# Side-chain changes in a minibinder against a Paenibacillus PTS EIIB protein

Target sequence: MRKIIVVCNSGLGTSIMIRMNVEALLKEFGLKAWVEHTDVTSMEAHDADLIIGSSYILDSLDSISGIEMIGLEDLIDRQYLKKMLTESTTFQLWVG

Starting binder sequence: SEEEREAAERVFIRLFVDQAVDIMREQGETREEAVAELRRLLEEDLGDPELIDRTIRELRRRLQ

Predicted structure:
Amino acid sequence: MRKIIVVCNSGLGTSIMIRMNVEALLKEFGLKAWVEHTDVTSMEAHDADLIIGSSYILDSLDSISGIEMIGLEDLIDRQYLKKMLTESTTFQLWVG
Amino acid sequence: SEEEREAAERVFIRLFVDQAVDIMREQGETREEAVAELRRLLEEDLGDPELIDRTIRELRRRLQ
Repeated sequence: MRKIIVVCNSGLGTSIMIRMNVEALLKEFGLKAWVEHTDVTSMEAHDADLIIGSSYILDSLDSISGIEMIGLEDLIDRQYLKKMLTESTTFQLWVG
Repeated sequence: SEEEREAAERVFIRLFVDQAVDIMREQGETREEAVAELRRLLEEDLGDPELIDRTIRELRRRLQ
């Protein structure tokens, strides 16, 4: 099963909003994936296929080998998130 | 403070209700589908049943 991890600081509202928008976009594209949130510990993200979070948080992290990271500048604008997802190499492979 | 918490909760409710309405309209969901999806999402991650109930009540009001 595809796994997307949303990385956030301790603000649960922010991660829930990103998760809500990601799940809506997956539904729009007819895709299924587990969408989970985690804090900034990199060890828990090693089994993800795709990592999403605010660019502020993700820019402060070392890259995780083989896992694409999408840094967001806007956490609410769904058209922006859709653009960022559709430009993702990982997401493009899922869509086909 | 309690005033800060209440203000944060009002912002939370507004943001999630606005987003749920936008998603419902863009995807052609029914009102029942939008309510069920938001409730499920919040119940999975938020440990505040009172805030969840308030958020859902506001969503239902907006969808009347």

The target is a PTS EIIB type-2 domain-containing protein from Paenibacillus, possibly a single domain of it, and the binder is a 64-residue minibinder. All structures and binding outcomes here are computed, and none is measured.

The site is mostly helical, with a hydrophobic patch formed by target Ile16, Met17 and Met20. In the starting model, binder Phe16, Gln19 and Ile23 on helix 1 and Leu38 and Leu41 on helix 2 cover this patch. Around it, target Arg19, Lys27 and Arg78 pair with acidic binder residues, while target Asn21 and His37 take part in hydrogen bonds. Each trial modifies the parent, the best design so far, and is compared with it.

## Trial 1: D45H

The D45H variant is predicted to bind more weakly, so the parent stays. On binder helix 2, Asp45 rests against target Ile16, forms a salt bridge with Arg19 and hydrogen-bonds to His37. Histidine keeps the hydrogen bond and adds packing against target Ser15 and His37, but loses the salt bridge. The extra contact apparently cannot replace the negative charge.

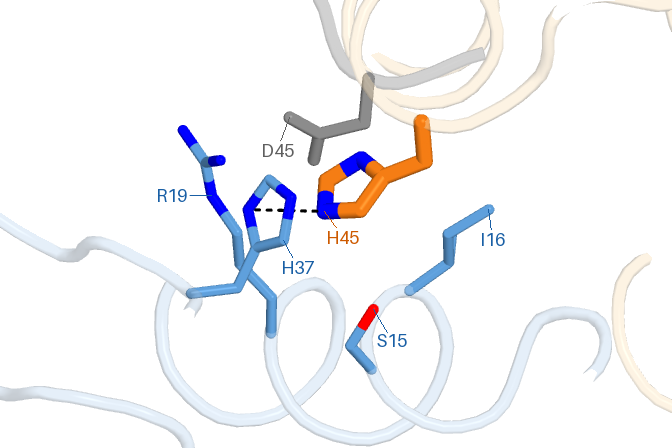
D45H beside target Ser15, Ile16, Arg19 and His37, with the old side chain in gray, the new one in orange and target residues in blue. Here and below, any dashes link polar atoms that lie close in one sampled model; the text goes by what most predictions agree on, which may be fewer bonds.

## Trial 2: F16W/I23V/E26M

F16W/I23V/E26M is computed to be strongly unfavorable. In the parent's helix 1, Phe16 covers target Ile16, Met17 and Met20, Ile23 meets target Met20, Ala24 and Arg78, and Glu26 pairs with that arginine. The variant cannot be placed reliably on the target. Crowding by tryptophan, reduced packing by valine and the lost charge are all possible causes.

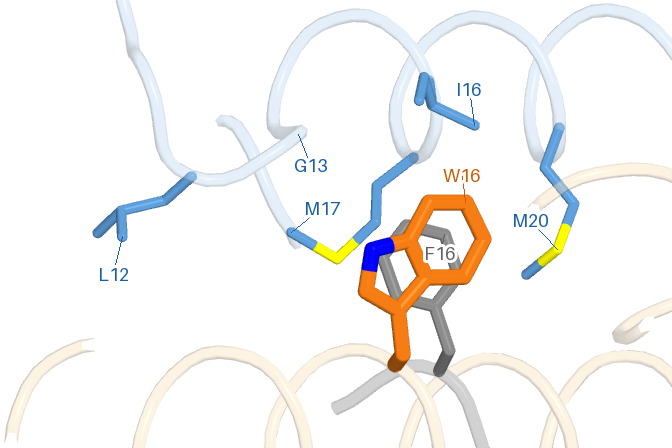
F16W with target Ile16, Met17 and Met20.

## Trial 3: Q19L/E26Q

With Q19L/E26Q, the modelled interface deteriorates. Binder Leu19 still lies against target Met17 and Met20, but cannot make glutamine's hydrogen bonds to target Asn21 and the Ile76 backbone. Binder Gln26 holds target Arg78 by a hydrogen bond in place of a salt bridge. Binder Ile23 and Leu41 also lose packing against target Arg78 and Ile16, respectively, so the cost may be both polar and nonpolar.

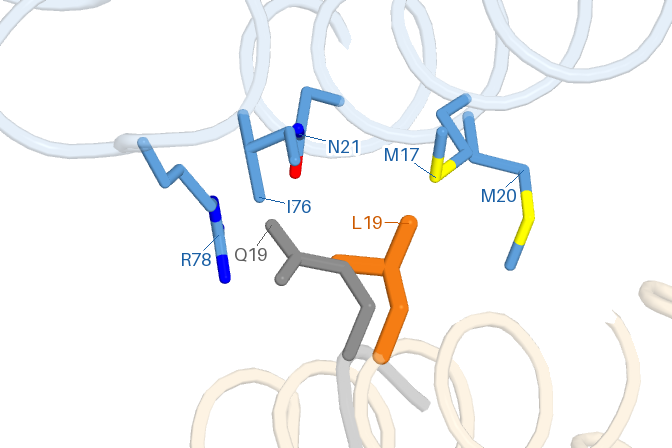
Q19L with target Met17, Met20, Asn21 and Ile76.

## Trial 4: E26F/E29D

E26F/E29D is predicted to weaken binding. Binder Phe26 only grazes target Arg78, where glutamate forms a salt bridge, while Asp29 in the binder's loop preserves the pairing with target Lys27. The lost bridge is a plausible cause, though the changes are not separated. The packing losses of trial 3 recur, and binder Glu37 comes near the like-charged target Glu23.

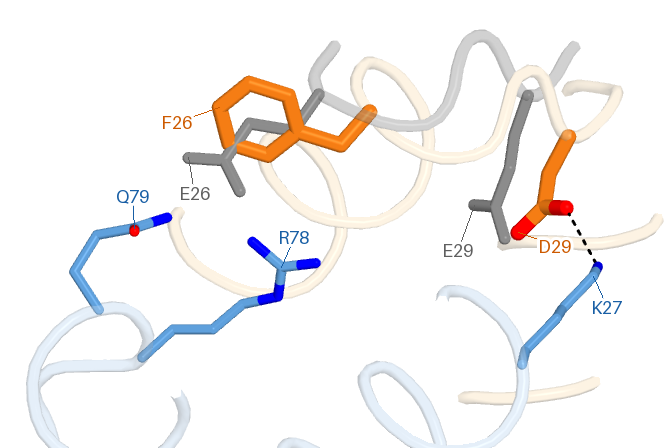
E26F/E29D with target Lys27, Arg78 and Gln79.

## Trial 5: A20L

A20L alone makes the modelled interface deteriorate sharply. Ala20 on binder helix 1 makes only slight contact with target Met20, and the leucine variant has no dependable bound structure. There may be too little room for a larger side chain without disturbing the neighboring binder residues that surround this methionine.

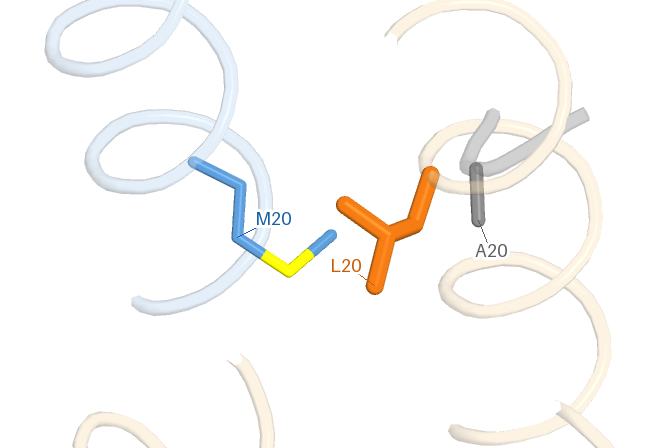
A20L beside target Met20.

## Trial 6: I23W/E26N/E29L

The I23W/E26N/E29L variant is predicted to bind far more weakly. It puts a bulky ring where binder Ile23 fits against target Met20, Ala24 and Arg78, and removes acids that pair with target Arg78 and Lys27. Its position on the target is uncertain, so steric and electrostatic costs can only be inferred.

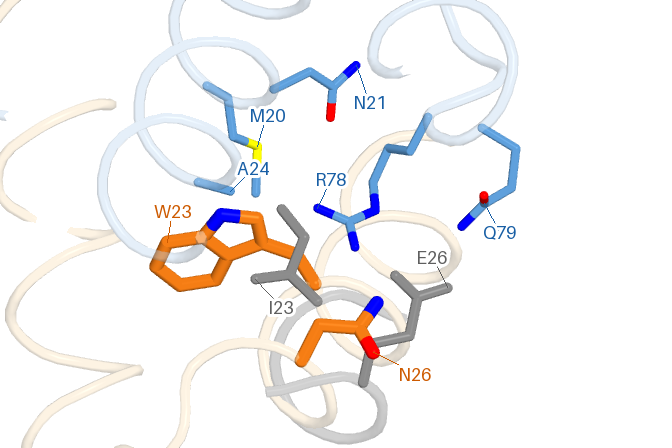
I23W/E26N laid onto the parent's pose, near target Met20, Ala24 and Arg78.

## Trial 7: Q19G/Q27L

Q19G/Q27L is computed to be highly unfavorable. Glycine strips binder position 19 of the side chain that packs and hydrogen-bonds, and may also loosen helix 1. Leucine cannot reproduce the hydrogen bond from binder Gln27 to the backbone of target Ala24. No trustworthy complex emerges, and the trial does not show which change matters more.

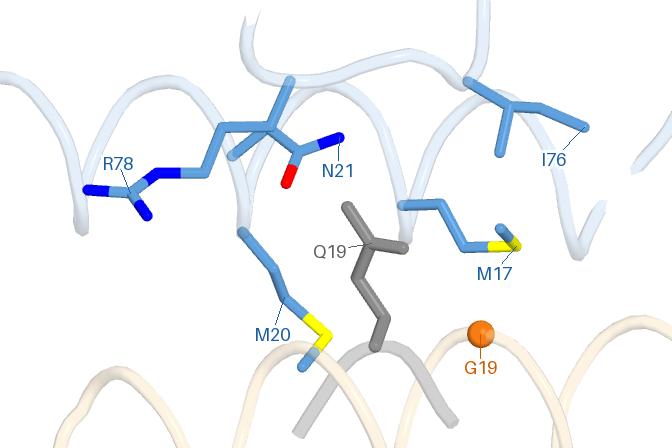
Q19G with target Met17, Met20, Asn21 and Ile76.

## Trial 8: D45M

The modelled interface deteriorates with D45M. Binder Met45 spreads across target Ser15, Ile16, Arg19 and His37, and binder Leu46 gains contact with target Ile16. However, aspartate's salt bridge and hydrogen bond disappear, as does the bond from binder Gln19 to the target Ile76 backbone. As with histidine, broader packing seems a poor exchange for a carboxylate.

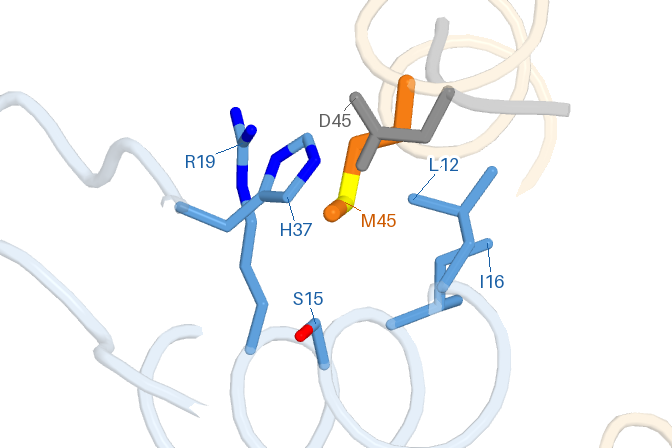
D45M with target Ser15, Ile16, Arg19 and His37.

## Trial 9: E29M

E29M is predicted to make binding much weaker. Glu29 in the binder's loop forms a salt bridge with target Lys27, which methionine hardly contacts. Elsewhere, binder Glu37 approaches target Glu23 and binder Leu41 loses target Ile16, although binder Asp45 gains a hydrogen bond to target Ser15. This single change suggests that the loop's charge pair helps seat the wider interface.

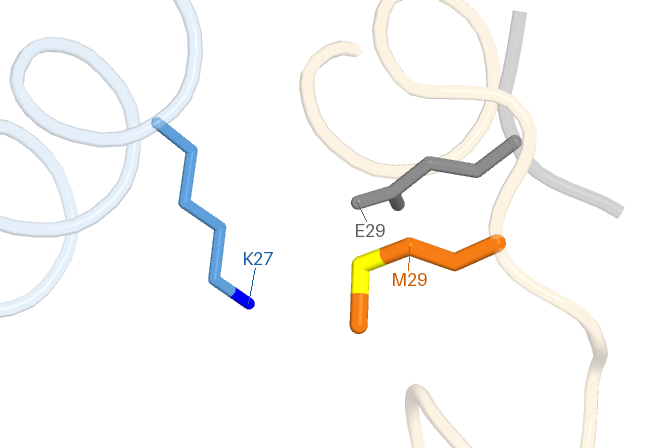
E29M beside target Lys27.

## Trial 10: Q19W/L41W/D45W

Q19W/L41W/D45W is computed to be very unfavorable. In the parent, Leu41 sits among target Ile16, Arg19 and Met20, while binder Gln19 and Asp45 combine packing with polar bonds. The variant yields no reliable docking arrangement. The tryptophans probably overfill these spaces while sacrificing the polar partnerships.

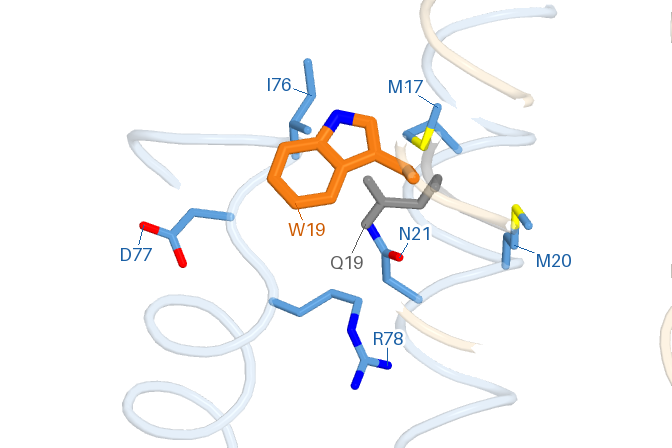
Q19W laid onto the parent's pose, near target Met17, Met20, Asn21 and Arg78.

## Trial 11: A7E/Q19E/T55V

With A7E/Q19E/T55V, predicted binding is far weaker. Binder Ala7 on helix 1 and Thr55 on helix 3 have no consistent target contact in the parent. Glutamate at position 19 resembles glutamine in shape but cannot donate a hydrogen bond, and is costly to bury beside target Met17 and Met20. That explanation is tentative, since the bound structure is uncertain and the other changes could affect the fold.

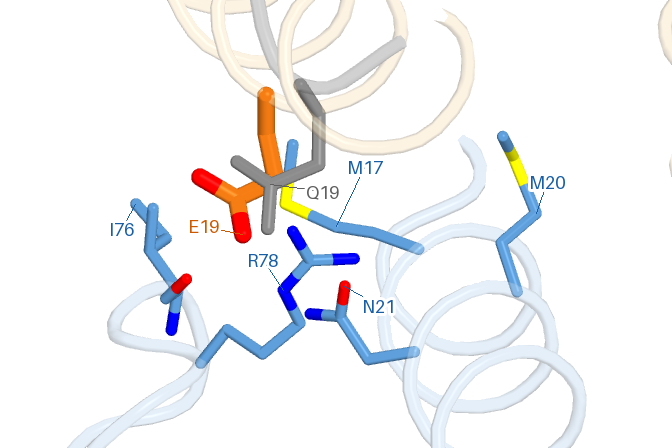
Q19E with target Met17, Met20, Asn21 and Ile76.

## Trial 12: F16E/L42V

The modelled interface deteriorates severely with F16E/L42V. A charge replaces binder Phe16, whose ring covers target Ile16, Met17 and Met20, whereas Leu42 on binder helix 2 only brushes target Ile16 in the parent. Placing an acid on the hydrophobic patch is the likelier problem, but there is no credible bound model to confirm it.

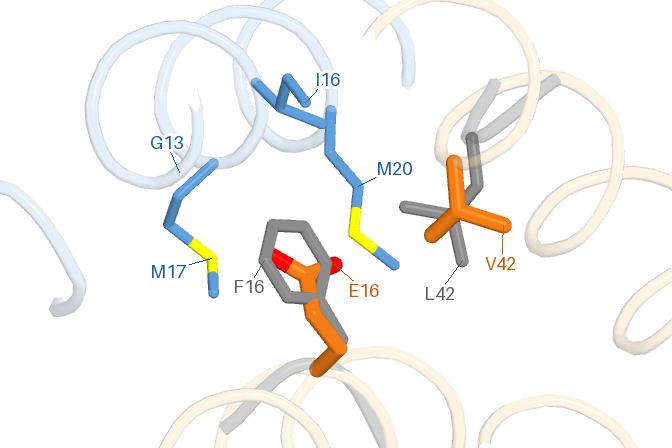
F16E/L42V laid onto the parent's pose, near target Gly13, Ile16, Met17 and Met20.

## Trial 13: Q19N

The Q19N variant is predicted to bind more tightly and becomes the parent. Binder Asn19 retains the packing against target Met17 and Met20 and the hydrogen bond to Asn21, and exchanges the bond to the target Ile76 backbone for one to Arg78. An amide shorter by one methylene appears to fit this boundary between nonpolar and polar surface better.

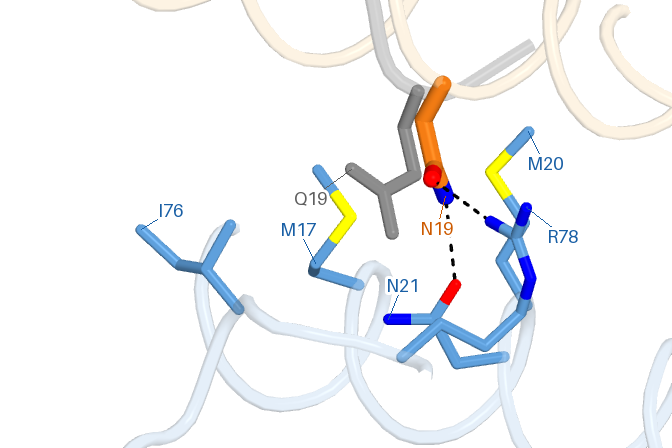
Q19N with target Met17, Met20, Asn21, Ile76 and Arg78.

## Trial 14: I23T/E26R

I23T/E26R is computed to be strongly unfavorable. Binder Thr23 hydrogen-bonds to target Arg78 but gives up isoleucine's packing against target Met20, Ala24 and Arg78. Binder Arg26 loses the salt bridge to that arginine and merely skims target Gln79. Both reduced hydrophobic cover and charge reversal may contribute.

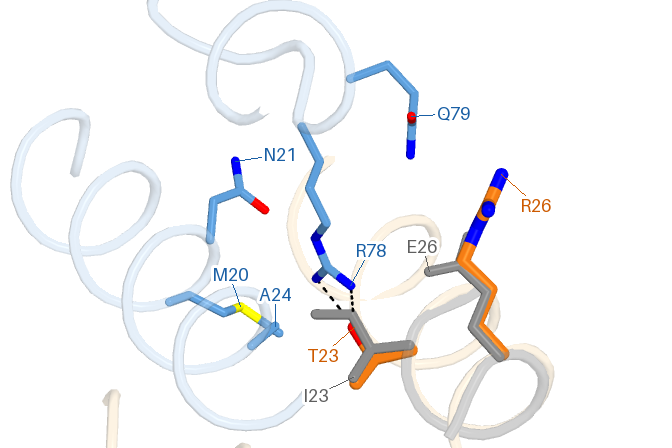
I23T/E26R with target Met20, Ala24, Arg78 and Gln79.

## Trial 15: N19S/D45H

Much weaker binding is predicted for N19S/D45H. Binder Ser19 scarcely reaches target Met17 and Met20 and lacks asparagine's hydrogen bonds. Binder His45 packs broadly and still bonds to target His37, but forms no salt bridge with Arg19. Binder Arg40 also loses its pairing with target Glu23. New packing by binder Phe12 and Ile23 apparently does not compensate.

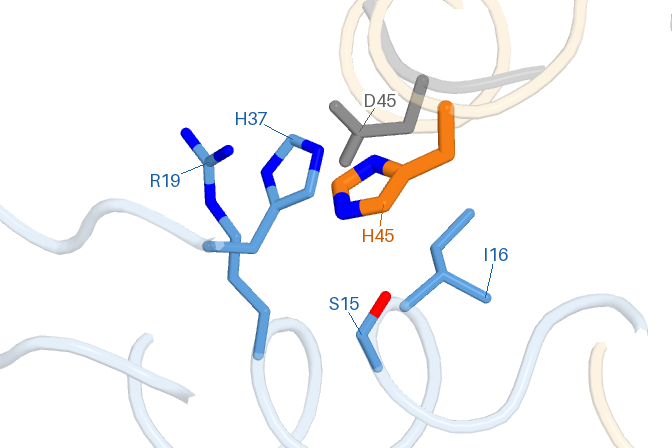
D45H with target Ser15, Ile16, Arg19 and His37.

## Trial 16: E37D/E44D

With E37D/E44D, the modelled interface improves, and both changes are carried forward. Each shortens an acid on binder helix 2. Asp44 keeps the salt bridge with target Arg19 and now packs against it too. Binder Glu37 has no persistent target contact in this parent, and Asp37 lightly touches target Lys27. A closer fit at the arginine may explain the gain, but neither change is tested alone.

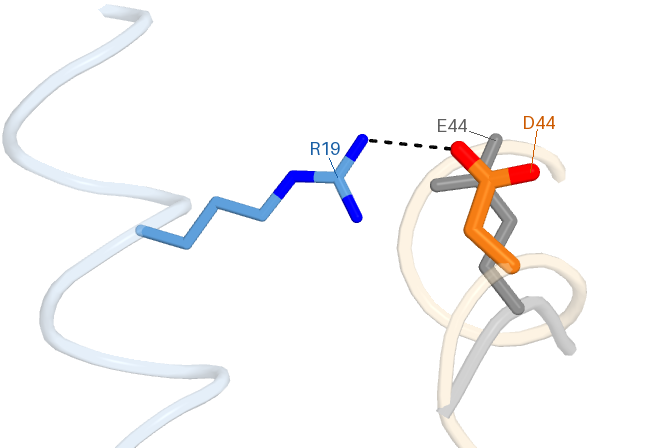
E44D beside target Arg19.

## Trial 17: D22S/Q27L/R31E

D22S/Q27L/R31E is computed to be favorable and gives the new parent. On binder helix 1, Ser22 hydrogen-bonds to target Arg78, which aspartate only grazes. Binder Leu27 gives up the bond to the target Ala24 backbone, keeps packing against Lys27 and adds Glu28, presumably along their aliphatic portions. Position 31 on binder helix 2 has no regular target contact before or after.

The credit cannot be divided among the changes. Still, the presence of Q27L here suggests that Q19G is the main liability in trial 7.

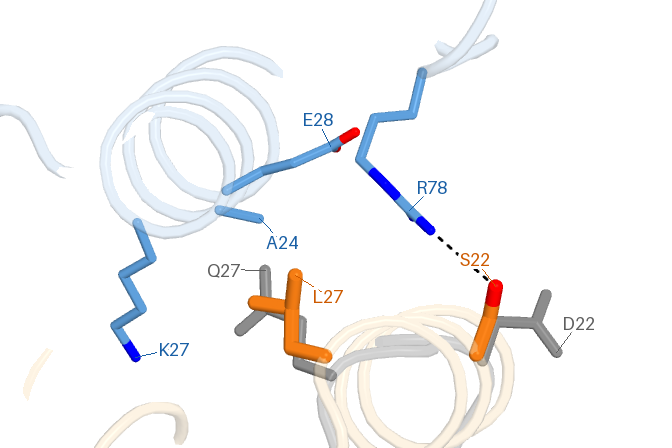
D22S/Q27L with target Ala24, Lys27, Glu28 and Arg78.

## Trial 18: E26D

E26D leaves predicted binding essentially unchanged, and the parent keeps Glu26. Either acid forms the salt bridge with target Arg78, which suggests that charge matters more than length at this binder position.

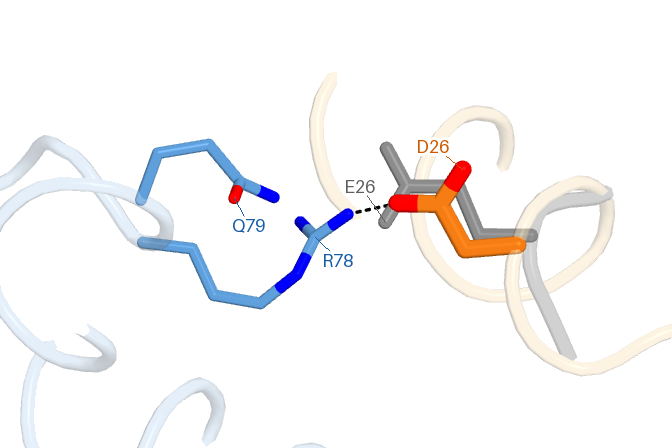
E26D with target Arg78 and Gln79.

## Final design: Q19N/D22S/Q27L/R31E/E37D/E44D

The best design is the one from trial 17. It is predicted to bind much more tightly than the starting binder, and its interface is modelled with confidence. In this complex, binder Asp37 joins Glu29 in forming salt bridges with target Lys27.

Final binder sequence: SEEEREAAERVFIRLFVDNAVSIMRELGETEEEAVADLRRLLEDDLGDPELIDRTIRELRRRLQ

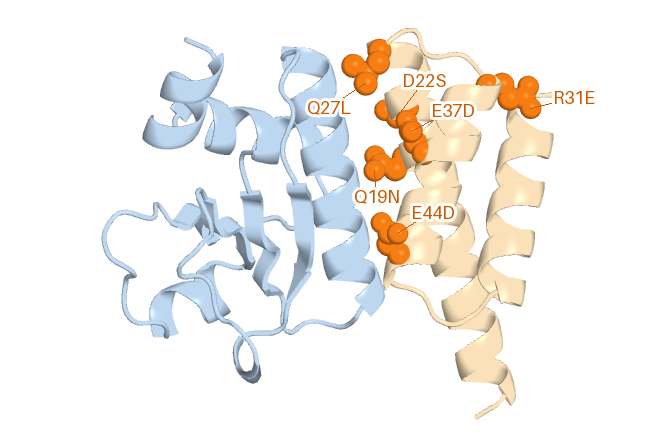
The whole final complex, with the target in pale blue, the binder in pale orange and side chains that differ from the start as orange spheres.

## What this target wants from a binder

The predictions favor hydrophobic cover for target Ile16, Met17 and Met20, supplied by binder Phe16, Ile23, Leu38 and Leu41, with a small alanine at position 20. Binder position 19 does best with a neutral amide, preferably asparagine, which packs against the methionines while bonding to target Asn21 and Arg78.

Around that center, they favor acids facing the target's basic residues: binder Glu26 or Asp26 for target Arg78, binder Glu29 and Asp37 for target Lys27, and binder Asp44 and Asp45 for target Arg19. Single changes support this most directly at positions 29 and 45. Binder Ser22 and Leu27 supply a hydrogen bond and packing at the edge, and are favored as a group with Glu31.

The predictions argue against trading the acids at binder positions 26, 29 and 45 for neutral or positive side chains, even where packing increases, and against enlarging Ala20 to leucine. Tryptophans in the interface and polar replacements for binder Phe16 or Ile23 also look best avoided, although that evidence comes only from combined changes.